User: The target is a DUF4296 domain-containing protein: MNKLILSLAAVSFLGAGCFSQPSDSITPEPIAAPPQEVPSATVPVMNSAAKTESLNLMLEVGQLLIDASTAGVDATQLSAWEEEGYVGSRAIRDEDYEAAVTAFTGLRAKLVAAIAAAQ
The starting binder is a nanobody: QVQLQESGGGLVQAGGSLRLSCAASGNIFSILAIGWYRQAPGKEREFVAAIFSTGRTDYADSVKGRFTISRDNAKNTVYLQMNSLKPEDTAVYYCASISGEYWGQGTQVTVSS

In silico complex, binder last:
């Protein structure tokens, strides 16, 4: 039906034998807007994959900081890595999930190595 | 293992002030960055403020200038002084490690208009 763009003139309306009382517009002029777009369409996609990964990494890094402290890693170094972890957490707050994944992945590697060396 | 416990929540009128406390137990308090987070019903939890083991602080834009976070390492306690409260500050407030590994049980703050 929508494919029938019979917009040409003569059909202005009446013929609308009218059946379907929808009034008068038989041309699809108000197709306003489709897919409503979705002003927020992209947000959901970003939130599903990269967001999930960044949140999981944040939790993993948090546990690794505690593990490193328990293993006896130097407190000054742990404080510096705490600040690195916070960079990732701020990236999450700014919805820059790729930056958060990058920050946490790098910090995870450092923490894993430090814990292994302390054993 | 670290346990965090909040206190100081309550009902207050808009424009008022409230001080929250987060008491931490455990042998690693001195290296923990502690934050305050809040969650209103039906909304996602959001960051409010953080304080690092060095004493450095950070705040969400929505609370800058109104809230002050501080820590007392001798008492293993972090404080959130909340001034100029607004109805939109109504939420359950949680203290937590900024990694999210340790959370308190929450304290209700209600700001009436």
């Amino acid at each position: 039906m929508n494919k029938l763009i019979l917009s040409l003139a003569a059909v202005s309306f009446l013929g609308a034998g009218c059946f379907s009382q929808p009034s008068d517009s038989i041309t699809p002029e108000p197709i306003a807007a489709p897919p409503q777009e979705v002003p927020s369409a992209t947000v959901p996609v970003m939130n599903s994959a990269a967001k999930t990964e960044s949140l999981n990494l944040m939790l993993e890094v948090g546990q690794l900081l505690i593990d490193a402290s328990t293993a006896g890693v130097d407190a000054t170094q742990l404080s510096a890595w705490e600040e690195e972890g916070y960079v990732g957490s701020r990236a999450i707050r700014d919805e820059d999930y790729e930056a958060a994944v990058t920050a946490f992945t790098g910090l995870r590697a450092k923490l894993v190595a430090a814990i292994a060396a302390a054993q | 293992q670290v346990q965090l416990q909040e206190s100081g929540g309550g009902l207050v009128q808009a424009g008022g002030s409230l001080r929250l406390s987060c008491a931490a137990s455990g042998n690693i308090f001195s290296i923990l960055a502690i934050g305050w987070y809040r969650q209103a019903p039906g909304k996602e939890r959001e960051f409010v403020a953080a304080i690092f083991s060095t004493g450095r602080t950070d705040y969400a834009d929505s609370v800058k200038g109104r809230f002050t976070i501080s820590r007392d390492n001798a008492k293993n306690t972090v404080y959130l002084q909340m001034n100029s409260l607004k109805p939109e500050d109504t939420a359950v407030y949680y203290c937590a490690s900024i990694s999210g590994e340790y959370w308190g049980q929450g304290t209700q703050v209600t700001v009436s208009s």
Where do they meet?

Advisor: Mainly on a helical surface of the target that includes hydrophobic I66, polar S79, acidic E82 and E83, aromatic Y86 and basic R93. All structures and binding changes here come from a model's prediction of each variant's interface, not from measurement. Each round mutates the template, meaning the best nanobody so far.

User: The binder's F52, in CDR2, rests against target E82, E83 and Y86. What does F52D do?

Advisor: Predicted affinity falls, and the nanobody has no reliable placement. Aspartate probably sacrifices the ring's packing while bringing negative charge up to the glutamates.

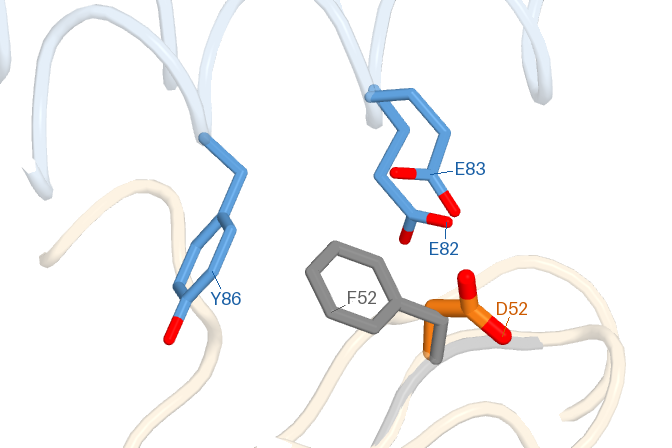
F52D beside target E82, E83 and Y86, with the old side chain gray, the new one orange and target residues blue. The close-ups each come from a single predicted structure, whose polar contacts are dashed; the discussion ignores those that don't recur across predictions.

User: Next door, S53 hydrogen-bonds to target S79 and E82. What about S53D?

Advisor: It comes out behind in the prediction, with an uncertain pose. Aspartate cannot donate a hydrogen bond as serine does, and E82 may repel it.

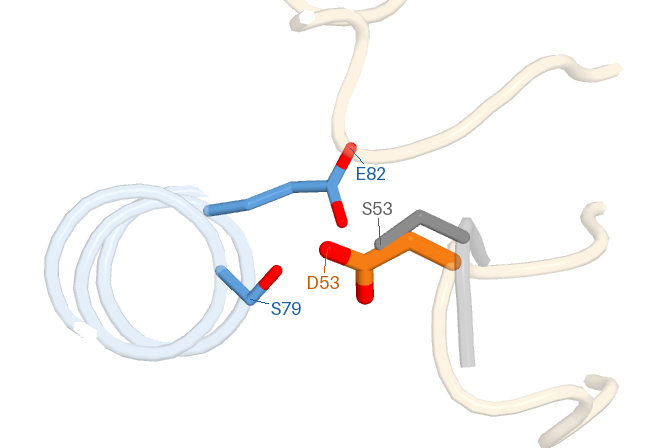
S53D with target S79 and E82.

User: In CDR1, A33 touches target E82 and hydrogen-bonds to it through the backbone. How does A33L fare?

Advisor: Computed binding goes down, and no clear pose emerges. Leucine may be too bulky for the close approach that bond requires.

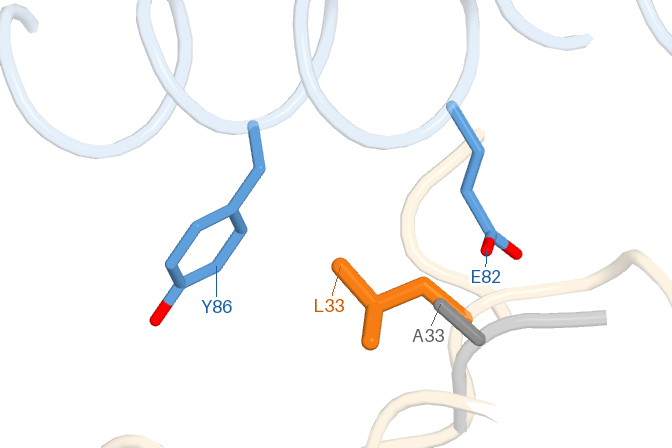
A33L with target E82 and Y86.

User: And A50G, where the CDR2 alanine lies against target Y86?

Advisor: Predicted affinity is about the same, so the template keeps alanine. Glycine makes no consistent contact, but the pose shifts and binder D58 gains a salt bridge to target R90, perhaps offsetting the loss.

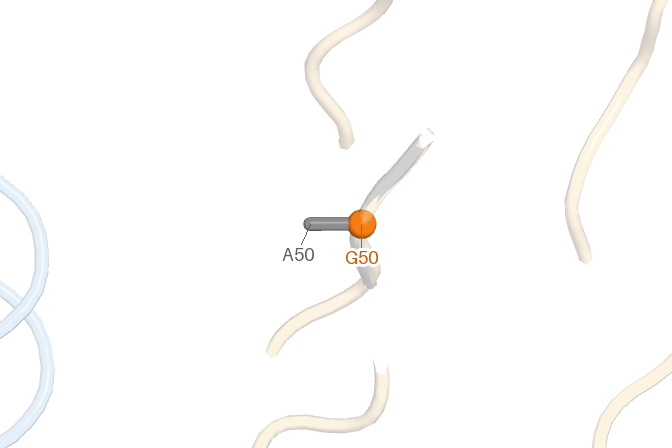
A50G, with no target residue near enough to be drawn.

User: What if S53R replaces the serine that bonds to target S79 and E82?

Advisor: Predicted affinity rises, and S53R enters the template. Arginine hydrogen-bonds to S79 and the backbone of target A75. The nanobody shifts, bringing its I31 against target I66 and S69, and its L32 against target L65. Both the longer polar reach and this CDR1 packing may contribute.

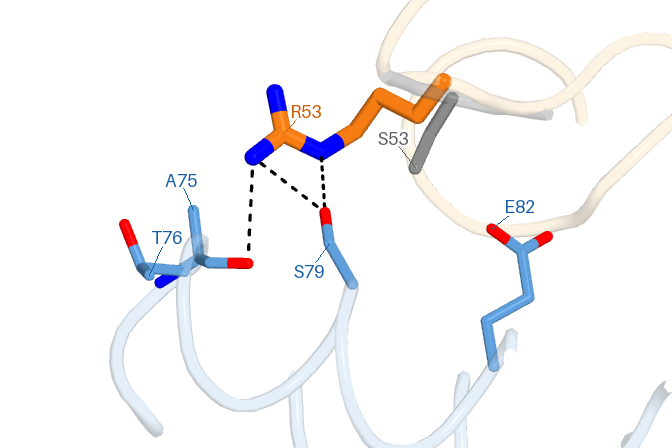
S53R with target A75, T76, S79 and E82.

User: Binder L32 now nestles against target L65 and I66. What happens with L32N?

Advisor: Computed binding goes down sharply, leaving no dependable pose. Asparagine is similar in size but polar, probably a poor match for that hydrophobic patch.

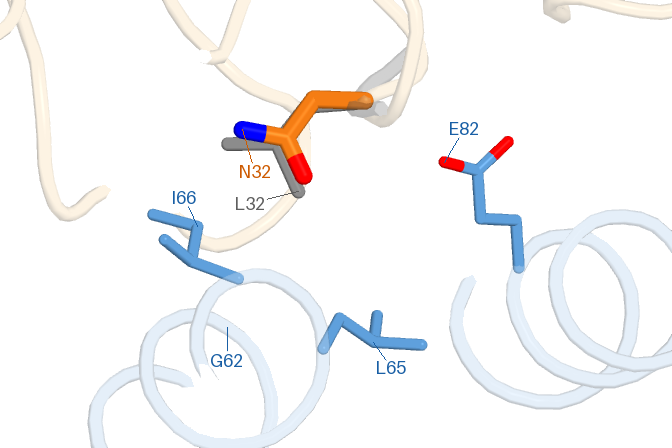
L32N with target G62, L65, I66 and E82.

User: Y102, in CDR3, also leans on target I66. How about Y102D?

Advisor: It comes out far behind in the prediction and cannot be placed with confidence. A small charged group likely cannot cover isoleucine as the ring does.

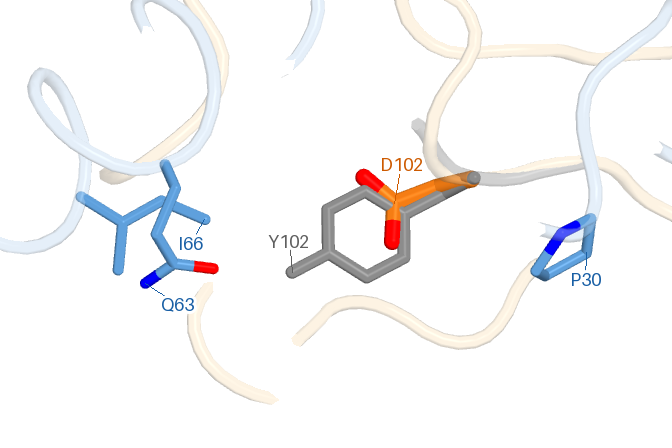
Y102D with target P30, Q63 and I66.

User: Its CDR3 neighbour E101 hydrogen-bonds to the backbone of target Q63. What does E101T give?

Advisor: Predicted affinity falls. Threonine touches target I66 instead, and the pose moves. Binder I31 leaves target I66 and S69 for A75, while binder L32 loses target L65. The shorter side chain may fail to hold the arrangement that seats CDR1.

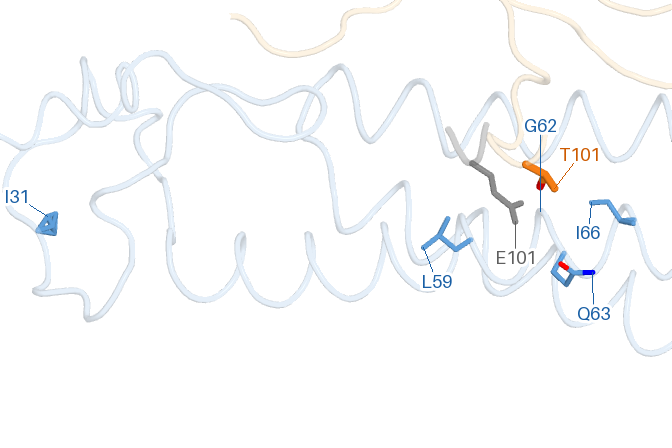
E101T with the target's I31, L59, G62, Q63 and I66.

User: L32V shortens the leucine that meets target L65 and I66. What follows?

Advisor: The variant comes out behind in the prediction. Valine only grazes target E82, and binder R56 loses its packing against target E83. Hydrophobicity without leucine's reach seems insufficient.

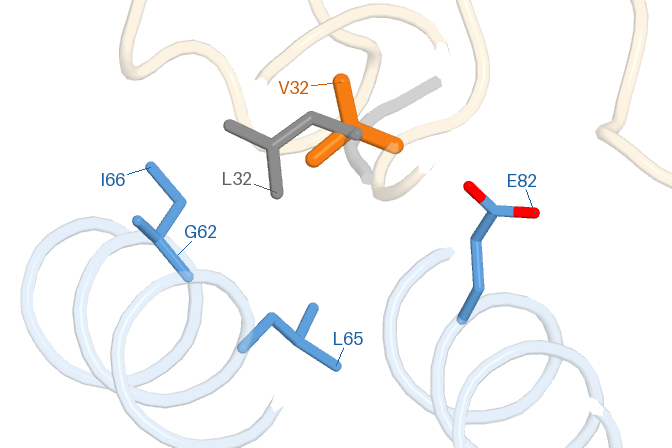
L32V with target G62, L65, I66 and E82.

User: R53 bonds to target S79 and the A75 backbone. How does R53M compare?

Advisor: Predicted affinity falls steeply, with no trustworthy pose. Methionine is long and flexible but lacks arginine's charge and hydrogen-bond donors, suggesting that the polar tip matters.

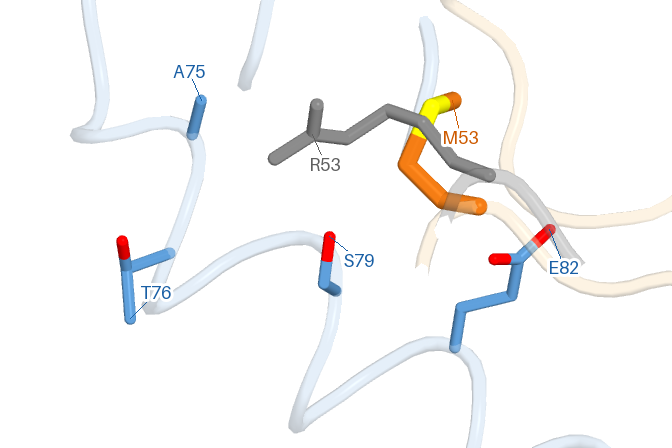
R53M with target A75, T76, S79 and E82.

User: D58, in CDR2, touches and hydrogen-bonds to target Y86 and forms a salt bridge with target R93. What about D58T?

Advisor: Computed binding goes down a long way, and the placement becomes uncertain. Threonine can hydrogen-bond, but probably cannot make up for the missing charge.

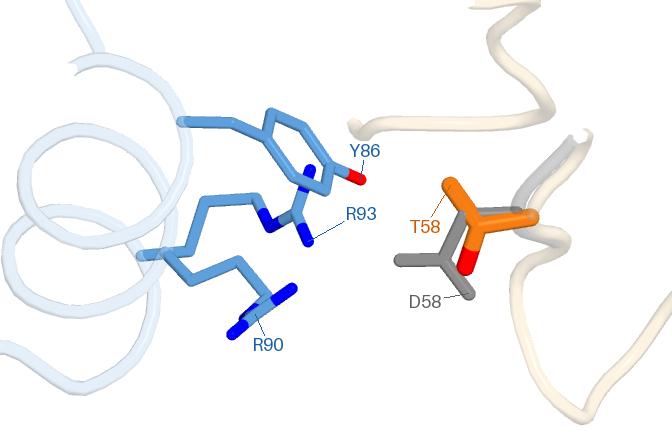
D58T with target Y86, R90 and R93.

User: L32Y puts a ring where leucine contacts target L65 and I66. Does that change things?

Advisor: Predicted affinity falls. Tyrosine lies against target E82 in a shifted pose. Binder I98 gains packing and a backbone hydrogen bond with E82, but binder A33 loses its own bond there, and binder I31 trades target I66 and S69 for L78. Leucine's size and shape apparently suit the patch better.

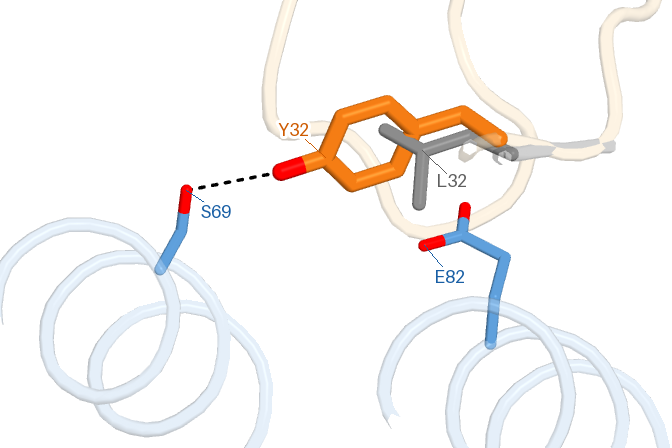
L32Y with target S69 and E82.

User: R56, in CDR2, lies along target E83 and forms a salt bridge with it. And R56S?

Advisor: That comes out far behind in the prediction, without a settled pose. Serine has neither the charge nor the length to pair with E83, which likely explains the drop.

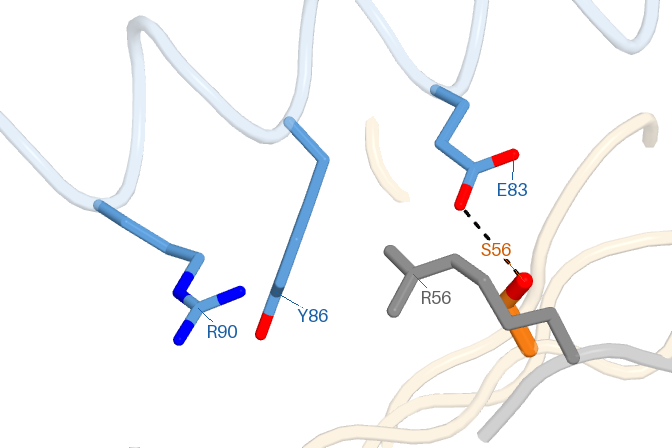
R56S with target E83, Y86 and R90.

User: How does D58F do, replacing the aspartate that engages target Y86 and R93?

Advisor: Predicted affinity falls heavily, and no convincing pose appears. A ring could in principle stack on tyrosine, but it seems no substitute for the hydrogen bond and salt bridge.

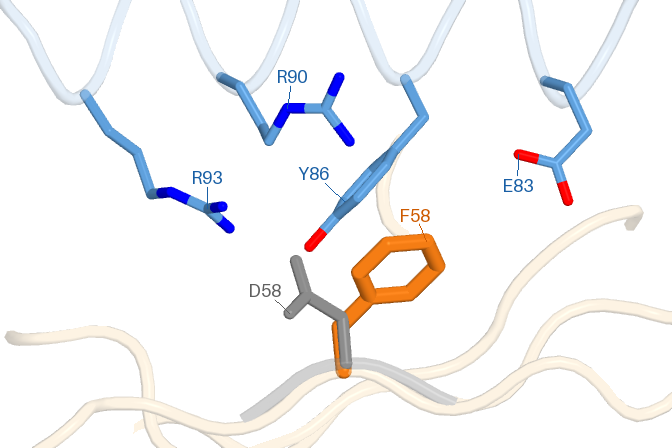
D58F with target E83, Y86, R90 and R93.

User: E101Q puts an amide in place of the acid that bonds to the backbone of target Q63. What is the result?

Advisor: Computed binding goes up greatly, and E101Q joins S53R in the template. In an adjusted pose, glutamine keeps the backbone bond, adds a hydrogen bond to the Q63 side chain, and packs against target L59 and Q63. It probably helps by retaining the length that threonine lacks while shedding charge and adding a donor.

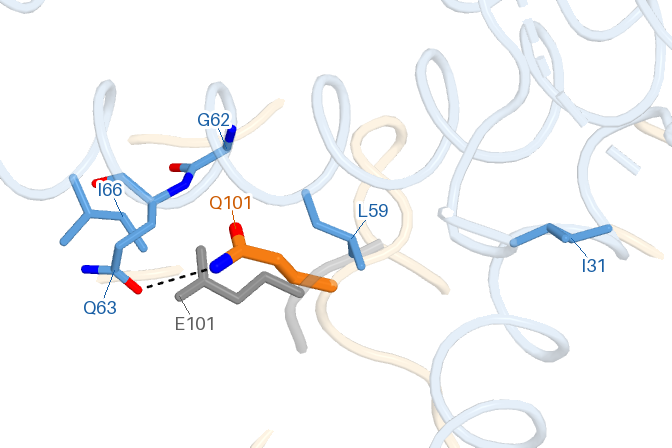
E101Q with the target's I31, L59, G62, Q63 and I66.

User: S99, in CDR3, only brushes target M58, L59 and G62. What does S99F do?

Advisor: It comes out ahead in the prediction and is carried forward. Phenylalanine settles among target M58, G62, L65, E82, G85, Y86 and F104, apparently filling a hollow left by the glycines. As the pose shifts, binder I98 gains contact with target E82. Binder I31 and L32 lose target L65, and binder Q101 loses its bond to the Q63 backbone, but the ring's packing seems to outweigh this.

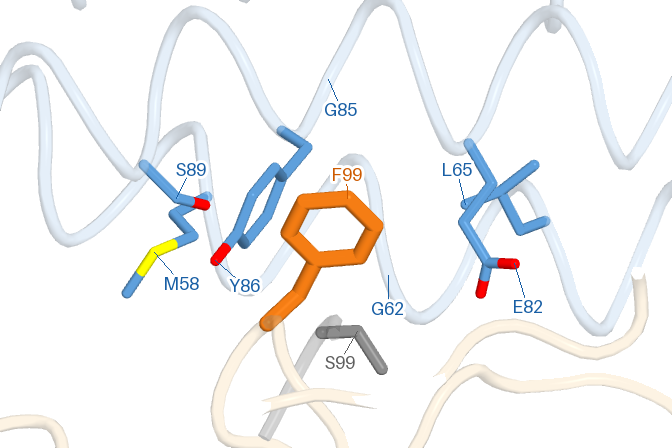
S99F with target M58, G62, L65, E82, G85, Y86 and S89.

User: In this template, D58 engages target Y86 and pairs with both R90 and R93. What about D58G?

Advisor: Computed binding goes down markedly, with no reliable pose. As with threonine and phenylalanine, losing the carboxylate is the likely cause.

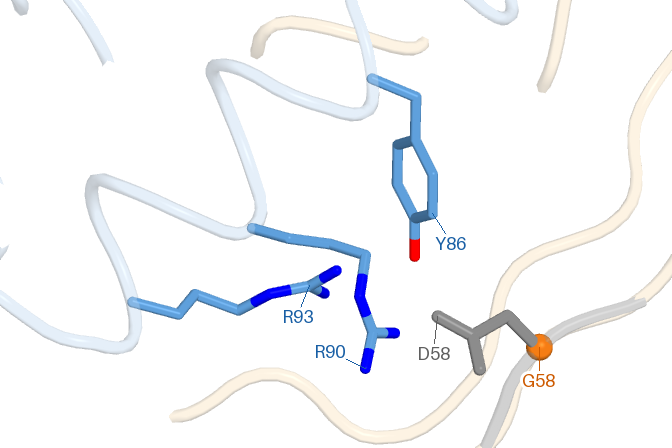
D58G with target Y86, R90 and R93.

User: And R53Q, at the arginine bonded to target S79 and the A75 backbone?

Advisor: Predicted affinity holds roughly level, so arginine stays. Glutamine hydrogen-bonds to target E82 instead. The pose shifts, with binder L32 regaining target L65 and binder A33 losing its packing on E82. Positive charge may be dispensable if the side chain still donates hydrogen bonds, though the template has changed since R53M.

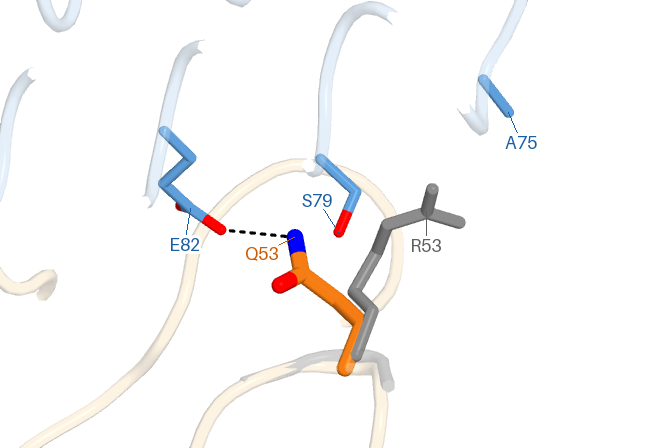
R53Q with target A75, S79 and E82.

User: The binder's I31, in CDR1, touches target I66 and S69. How does I31V fare?

Advisor: Computed binding is essentially unchanged, and the template keeps isoleucine. In a shifted pose, valine retains only S69, and binder A33 loses its packing on target E82. Those lost contacts appear to matter little here.

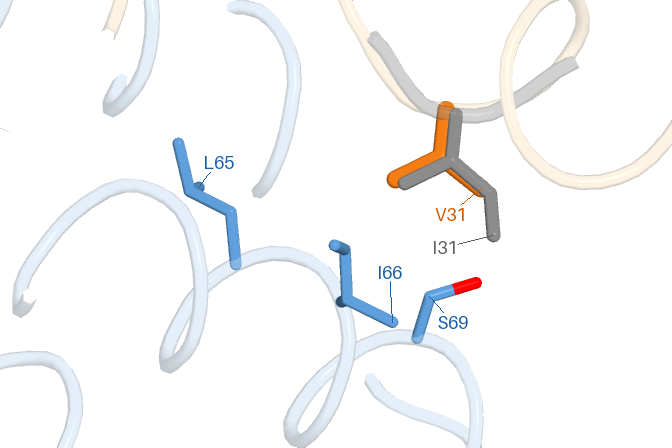
I31V with target L65, I66 and S69.

User: Which design is best overall?

Advisor: S53R+S99F+E101Q, which comes out far ahead of the starting nanobody in the prediction and has a confidently modelled interface. Its sequence is: QVQLQESGGGLVQAGGSLRLSCAASGNIFSILAIGWYRQAPGKEREFVAAIFRTGRTDYADSVKGRFTISRDNAKNTVYLQMNSLKPEDTAVYYCASIFGQYWGQGTQVTVSS

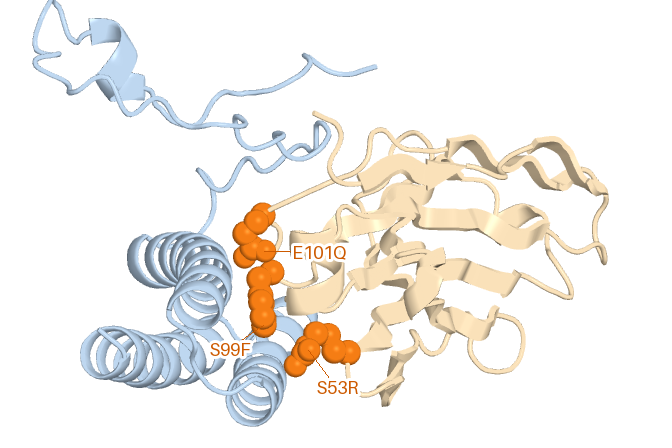
The whole final complex, with the target pale blue, the binder pale orange and the side chains changed by S53R+S99F+E101Q as orange spheres.

User: So what does this target want from a binder?

Advisor: In CDR2, the predictions favor complementary charges: binder D58 facing target Y86, R90 and R93, and binder R56 facing target E83. They also favor aromatic F52 against target E82, E83 and Y86, and a long hydrogen-bond donor, arginine or glutamine, at binder position 53.

In CDR3, they favor phenylalanine at 99 in the hollow around target G62 and G85, glutamine at 101, and tyrosine at 102 over target I66. In CDR1, they favor leucine at 32 and a small alanine at 33, whose backbone bonds to target E82. Binder positions 31 and 50 tolerate a little trimming.

They disfavor acids at binder positions 52, 53 and 102, methionine at 53, extra bulk at 33, threonine at 101, a polar, shorter or aromatic residue at 32, and removing the charge at 56 or 58.